# Mutating a nanobody against a pesticin immunity protein

The target, pesticin immunity protein from Massilia: MLAAAFVAAPACAADLTSYFPASGAAQFLVANFDLASIRSSFGPRRTLEQRTFASLGLVPTKVTQDEIEFDGADWLYSLKVLRRGDLNGDGIEDLEVCFVDKAKGASYNSQQALLVTRYSDSSLAVALRFAVTGCETFAN

The starting nanobody, numbered sequentially along its chain: QVQLVESGGGLVRTGGSLRLSCAASGSISKILGTKWYRQAPGLQREWIATILWNGLVAYASSVEGRFTGSRENEETVYLYLNNLEPEDTAVYYCEVVIEGSRRNYWGQGTQVTVSS

Predicted starting complex, target first:
């Protein structure tokens, strides 16, 4: 039995495919993240036709290099890109994102670590069912 | 302290095109986005497009493929209305979201009328 012959072609970081911009990945998600890809109880209410922050009429109220924040009258949402790379090993770049959903005037506060990927230049980014630990997951 | 002026409306035939503009002035912090709405007589205001500070645009399904938004500069965006139909007849409004402000600013609107 040939031990060296069983080596699959090594994964090479130089062959990583990405459908995210080189910079401003958090800002990119405002118009390009499919909110229907996460649990319906988490994040802003969406419809079949309005599935992104921008299409729901939500505009960030604060923007940093890696974070966007939507500070509305009744709620706070934020997304922070914690890292990027081929995090699930499929050769397509992913983002590890911390997503915050916090009610104002109440104790509700929830946070979810998401693996977000994008499969083409014409598709929305989507959250996958792939466990990541970039931030603490909770829901009150 | 912030003024918005919509312009570019008018009367146009079915299949025609118009370019609307939304220009902001005054003591302005960073504009994070401009939203376009329209309202026909007796109907509720309808969101139609959002143009972000970075030039990304989201559209309502009712106008996607026919309307195109673009950011000219920090204060001015355009909305290009193509292949207009009589159902597009409405007053078109813009609204700006300013970083650090809990108030949004609205313009007075510009009338678009599409004849058959």

All structures and outcomes here are computed predictions, untested by experiment.

## Variant 1

L52→V/N54→D/I98→L was predicted to reduce affinity. In the starting nanobody, CDR2 residue L52 rested against target V30, N54 grazed target Q27, and I98 in CDR3 had no steady partner. The variant could not be placed reliably on the target. A shorter hydrophobic side chain or the new negative charge may have contributed, but the mutations were not tested separately.

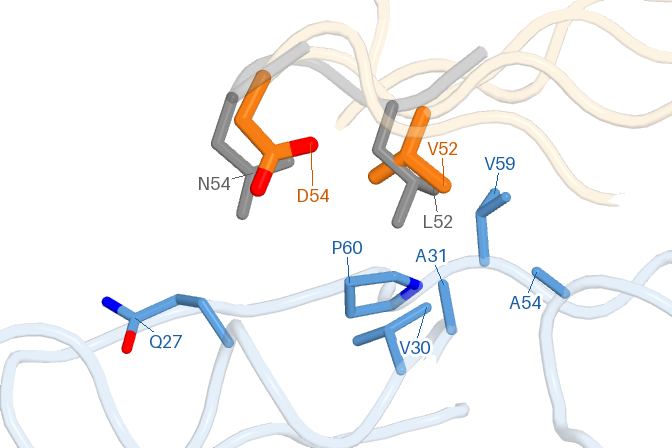
L52→V and N54→D near target Q27 and V30, with old side chains in gray, new ones in orange and target residues in blue. Only one of the repeated predictions is pictured each time, with dashes for its possible hydrogen bonds; only those that persist from model to model count as bonds in the text.

## Variant 2

Compared with the parent sequence, the best design so far, the modelled outcome for G33→R/K35→E was a large loss. In CDR1, G33 had brushed target V59, while K35 lay against target G57 and V59 and hydrogen-bonded to the G57 backbone. No clear binding mode emerged. Glutamate cannot donate that bond as lysine does, and arginine may have crowded the space beside V59.

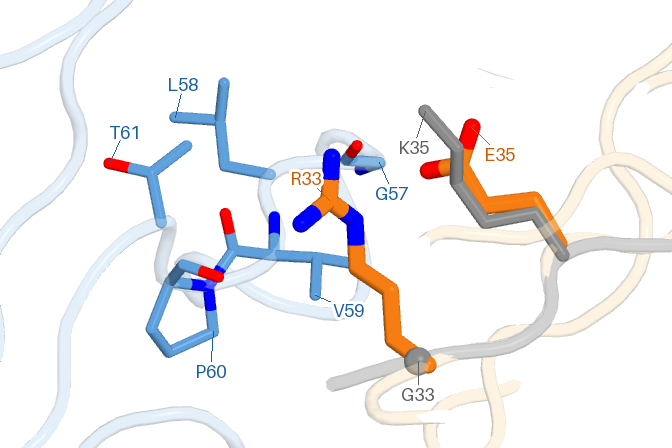
G33→R and K35→E overlaid on the parent's pose, near target G57 and V59.

## Variant 3

L52→V/W53→E/N54→D likely made the nanobody a looser binder, according to the prediction. The large ring of W53 in CDR2 had covered target Q27, P60 and V63, alongside L52 on target V30. The mutations trimmed this hydrophobic surface and introduced two adjacent acids. Either change could have hurt, and the variant's position was too uncertain to tell.

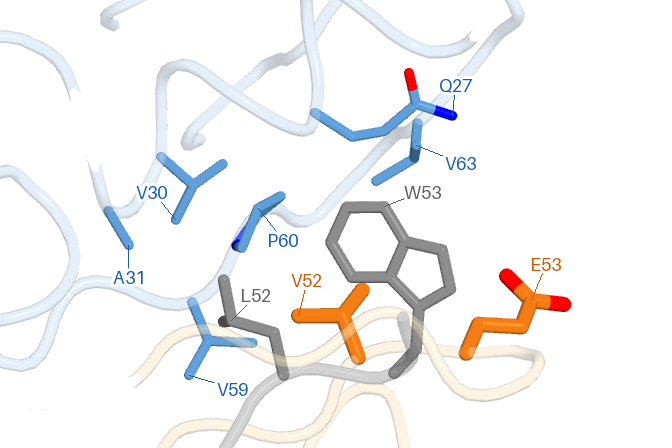
L52→V and W53→E near target Q27, V30, P60 and V63.

## Variant 4

With L32→V/G33→F/A58→M in place, the nanobody was predicted to fall far short of the parent sequence. L32 in CDR1 had sat on target T61 and V63, and A58 in CDR2 against the target's helical A54 and S55. No dependable complex was modelled. Valine shortens the reach at 32, while phenylalanine and methionine add bulk where tiny residues may have allowed a close approach.

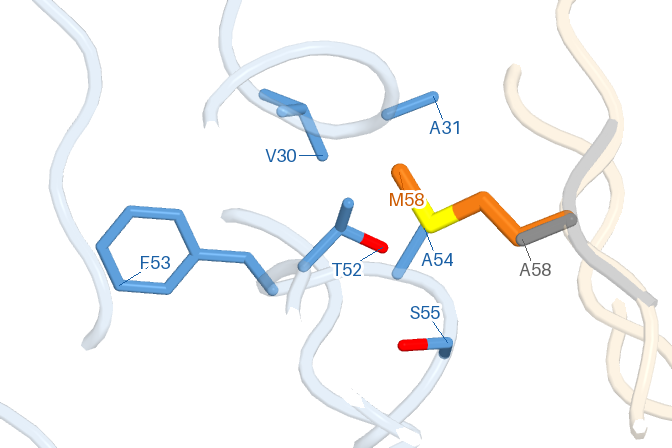
A58→M overlaid on the parent's pose, near target A54 and S55.

## Variant 5

L52→F/L56→Y came out as affinity-enhancing in the prediction. Where L52 had touched only target V30, phenylalanine also reached target A54, L58 and V59, a nonpolar patch that plausibly suited a broad ring. Y56, also in CDR2, kept the contact with target A31 and traded F28 for A54.

There were costs: the binder's K35 stopped packing against target G57, framework W47 left target S55, and T50 lost its hydrogen bond to the target A54 backbone. Both mutations were carried forward.

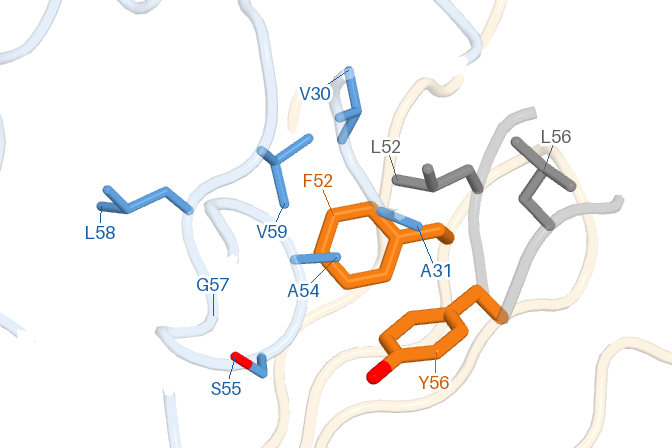
L52→F and L56→Y near target V30, A31, A54, L58 and V59.

## Variant 6

Against the new parent sequence, the computed result for L32→I/F52→L/V97→A was a heavy loss. The binder no longer had a well-defined position. All three mutations altered hydrophobic contacts: L32 with target T61 and V63, F52 with the patch around target V30, and CDR3's V97 with target V59. Shrinking two side chains and reshaping the third may have loosened too much at once.

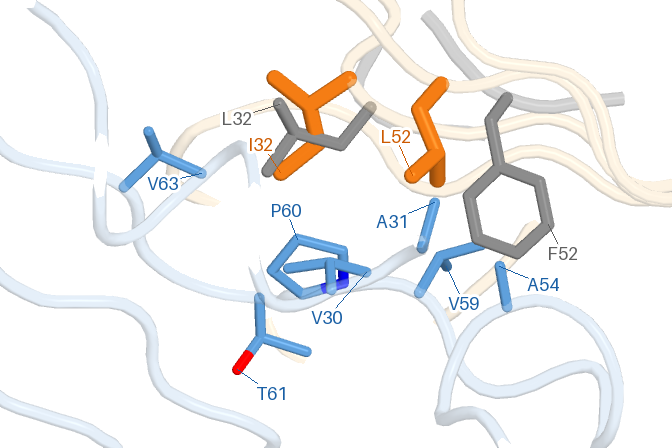
F52→L and L32→I near target V30, V59, T61 and V63.

## Variant 7

K30→R/V57→T/S101→D was predicted to make a tighter binder. None of the original residues had held a steady contact. R30 in CDR1 now hydrogen-bonded to the backbone of target V63, D101 in CDR3 grazed target T61, and T57 in CDR2 still had no partner. Arginine's long reach and multiple donors make the new bond an appealing explanation, though it was not isolated. All three mutations joined the parent sequence.

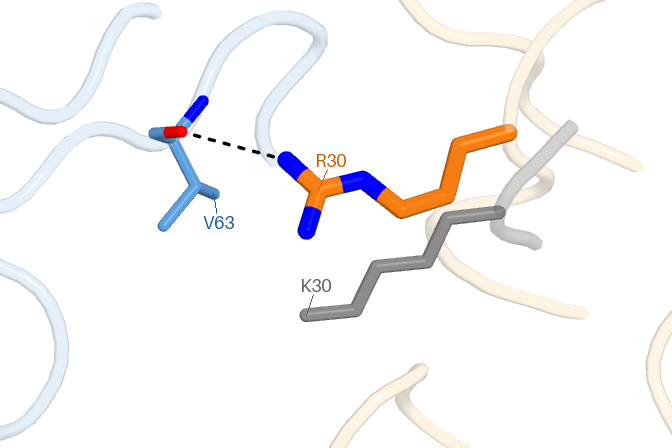
K30→R beside target V63.

## Variant 8

With F52→V/N54→D, the nanobody appeared in the model to badly underperform the parent sequence. F52 had been resting on target V30, A54 and V59, whereas N54 had no steady contact. No reliable pose was found. Removing the ring may have cost packing, but this pair also echoed variants 1 and 3, leaving valine and aspartate entangled as causes.

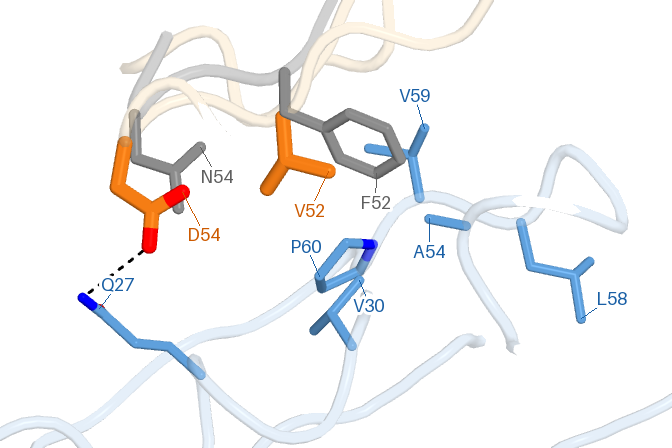
F52→V and N54→D near target Q27, V30, A54 and V59.

## Variant 9

R30→K/F52→R/R102→I was predicted to be strongly affinity-reducing. It removed the arginine bonded to the target V63 backbone and put a charge where F52 had met a nonpolar patch. It also replaced CDR3's R102, which formed a salt bridge with target D71 despite lying near the like-charged target K104. Any of these could explain why the complex became uncertain.

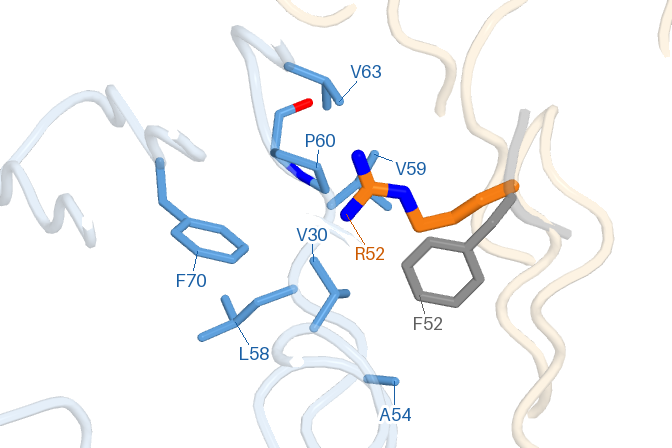
F52→R overlaid on the parent's pose, near target V30, A54 and V59.

## Variant 10

The predicted outcome for L32→I/N54→S/D101→E was a large loss relative to the parent sequence. Only L32 had been firmly engaged, on target T61 and V63; D101 skimmed T61 and N54 had no regular partner. Isoleucine branches closer to the backbone than leucine and may have fitted poorly. Still, the contacts did not explain why such mild changes left no clear binding mode.

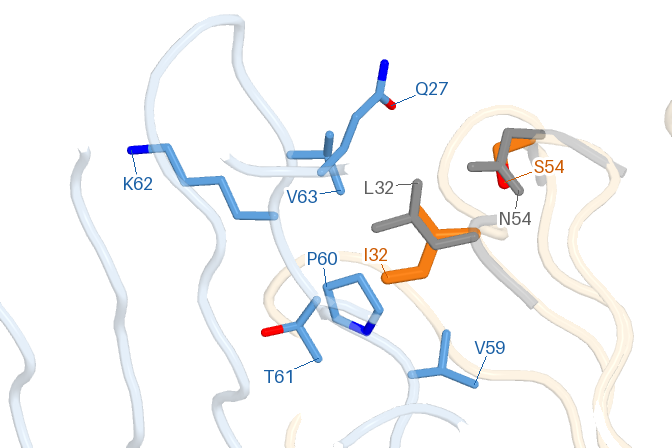
L32→I and N54→S overlaid on the parent's pose, near target Q27, T61 and V63.

## Variant 11

F52→V/W53→E/Y56→S likely made a much tighter binder, by the prediction. Three CDR2 aromatics disappeared together. V52 kept target V30 and picked up Q27, giving up A54 and V59. E53 exchanged tryptophan's packing on target Q27, P60 and V63 for a hydrogen bond to Q27, whose amide suits a carboxylate. S56 only brushed target A31 and N32, where tyrosine had rested on A31 and A54.

The three interactions lost in variant 5 returned: binder K35 against target G57, W47 against target S55, and T50's bond to the target A54 backbone. A backbone hydrogen bond between binder G100 and target T61 was lost. A slimmer CDR2 may have let the surrounding surface settle closer.

V52 and E53 had also appeared in variant 3, so their effect evidently depended on context, perhaps on having asparagine at 54 or serine at 56. This variant became the parent sequence.

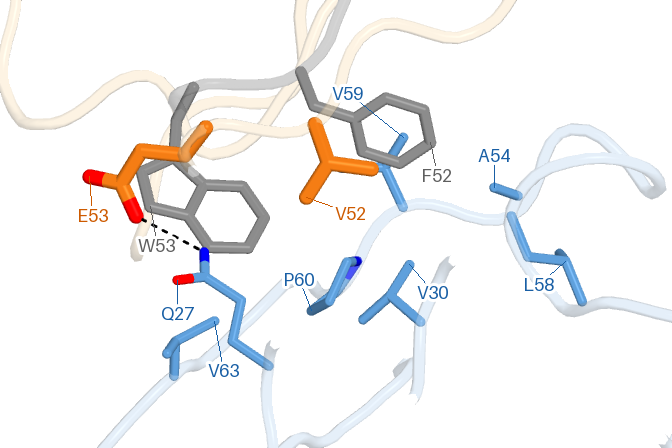
F52→V and W53→E near target Q27, V30, P60 and V63.

## Variant 12

With N54→V/A58→F/G100→A in place, the nanobody was expected to bind far more weakly than the new parent sequence. N54 had by now settled against target Q27, A58 lay against target A54 and S55, and G100 in CDR3 grazed target T61. The variant had no trustworthy pose. As in variant 4, bulk at 58 may have obstructed the target helix, although the other mutations could also have mattered.

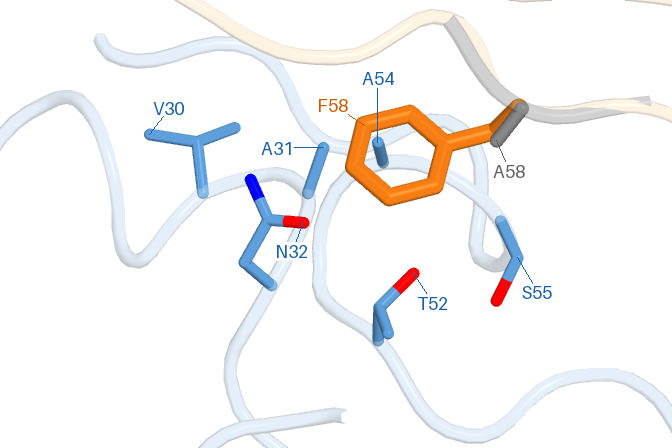
A58→F overlaid on the parent's pose, near target A54 and S55.

## Variant 13

N54→D/S56→L was strongly affinity-reducing in the model. Leucine made more contact than serine had, reaching target Q27, F28 and A31, but D54 lost asparagine's hold on Q27. Binder E53 also lost its hydrogen bond to Q27, V52 left target V30, and L32 left a contact it had acquired with target K62.

Leucine may have displaced the loop, or aspartate may have repelled neighboring E53. Every variant containing D54 fared worse, including those without E53, so that repulsion could be only part of the story.

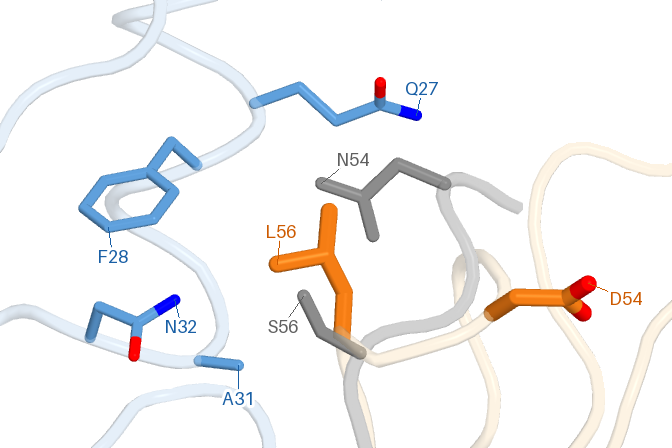
S56→L and N54→D near target Q27, F28 and A31.

## Variant 14

For L32→I/N54→Y, the computed outcome against the parent sequence was a steep loss. L32 had spanned target T61, K62 and V63, while N54 touched target Q27. The variant could not be positioned with confidence. Isoleucine may have matched the target strand less well, as suspected earlier, and tyrosine may have been too large beside Q27.

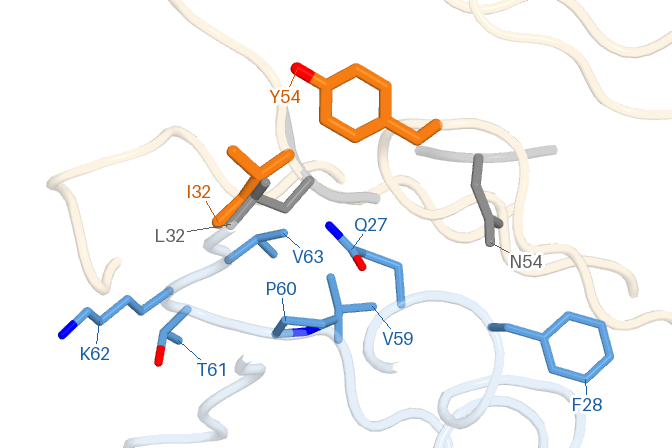
L32→I and N54→Y near target Q27, T61, K62 and V63.

## Variant 15

R30→I/T57→M was predicted to make a much looser binder. Isoleucine's side chain cannot reproduce arginine's hydrogen bond to the target V63 backbone, and methionine added length where T57 had just brushed target A31. No reliable complex emerged. The missing bond was a plausible contributor, although earlier designs had been modelled in place without it.

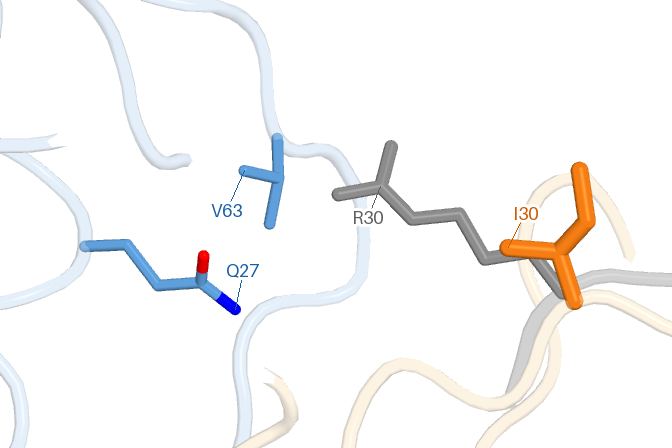
R30→I near target Q27 and V63.

## Variant 16

With R30→S/L32→G/K35→Y, the modelled nanobody trailed the parent sequence by a wide margin and had no settled pose. All three residues had tied CDR1 to the target. Serine was probably too short to reach the target V63 backbone, and glycine left no side chain to cover target T61 through V63. Tyrosine was unlikely to mimic lysine's flexible reach to the target G57 backbone.

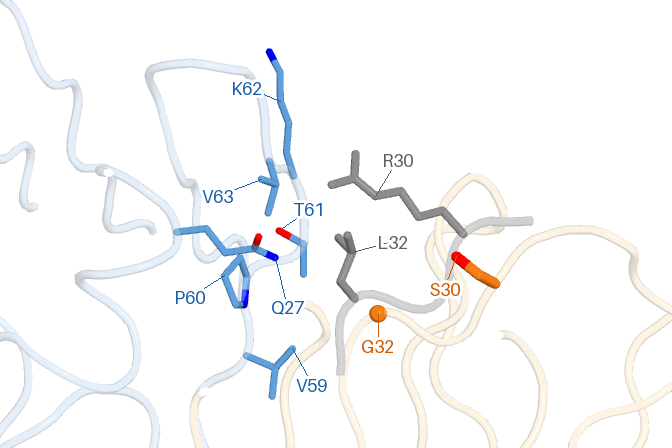
L32→G and R30→S overlaid on the parent's pose, near target T61, K62 and V63.

## Variant 17

T50→L/N54→Y/G100→A was predicted to reduce affinity sharply. T50 in CDR2 had both touched target A54 and hydrogen-bonded to its backbone, using a hydroxyl that leucine lacks. The other mutations enlarged N54 beside target Q27 and G100 beside target T61. With the binding mode unresolved, the lost bond and the added bulk both remained possible causes.

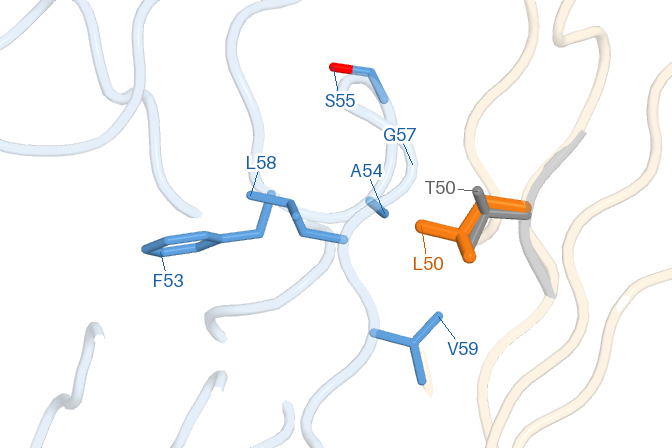
T50→L overlaid on the parent's pose, near target A54 and S55.

## What the target wants

The best design was variant 11, which had a confidently modelled interface and was predicted to bind far better than the start. It carried K30→R/L52→V/W53→E/L56→S/V57→T/S101→D.

Its sequence: QVQLVESGGGLVRTGGSLRLSCAASGSISRILGTKWYRQAPGLQREWIATIVENGSTAYASSVEGRFTGSRENEETVYLYLNNLEPEDTAVYYCEVVIEGDRRNYWGQGTQVTVSS

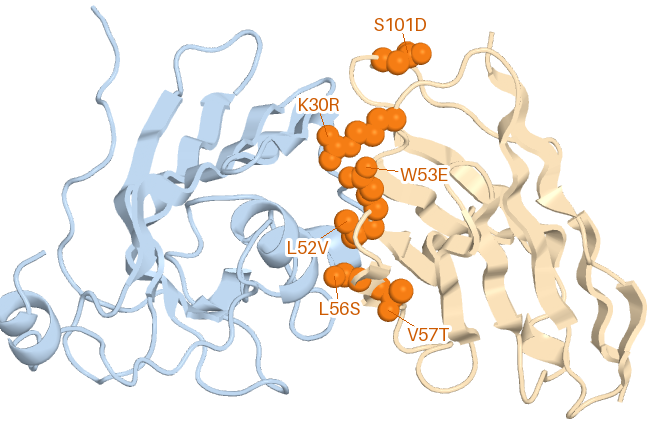
The final complex, with the target in pale blue, the binder in pale orange and side chains that differ from the start as orange spheres.

The predictions favored hydrogen-bond donors that reach the target's backbone: binder R30 to V63, K35 to G57 and T50 to A54. Between these sat hydrophobic contacts, with binder L32 on target T61 through V63, V97 on target V59 and T61, and framework W47 on target S55 and G57. Binder S61 added a hydrogen bond to target E49, and R102 a salt bridge to target D71.

In CDR2, the favored combination was compact and partly polar: valine at 52 against target Q27 and V30, glutamate at 53 and asparagine at 54 engaging Q27, serine at 56, and alanine at 58 against target A54 and S55. Aromatics at 52 and 56 improved on the start, but the slimmer loop did much better.

The predictions argued against replacing binder L32, K35 or N54, removing the donors at 30 and 50, and enlarging G33, A58 or G100. Because mutations always came in groups, these preferences apply most securely to the combinations tried.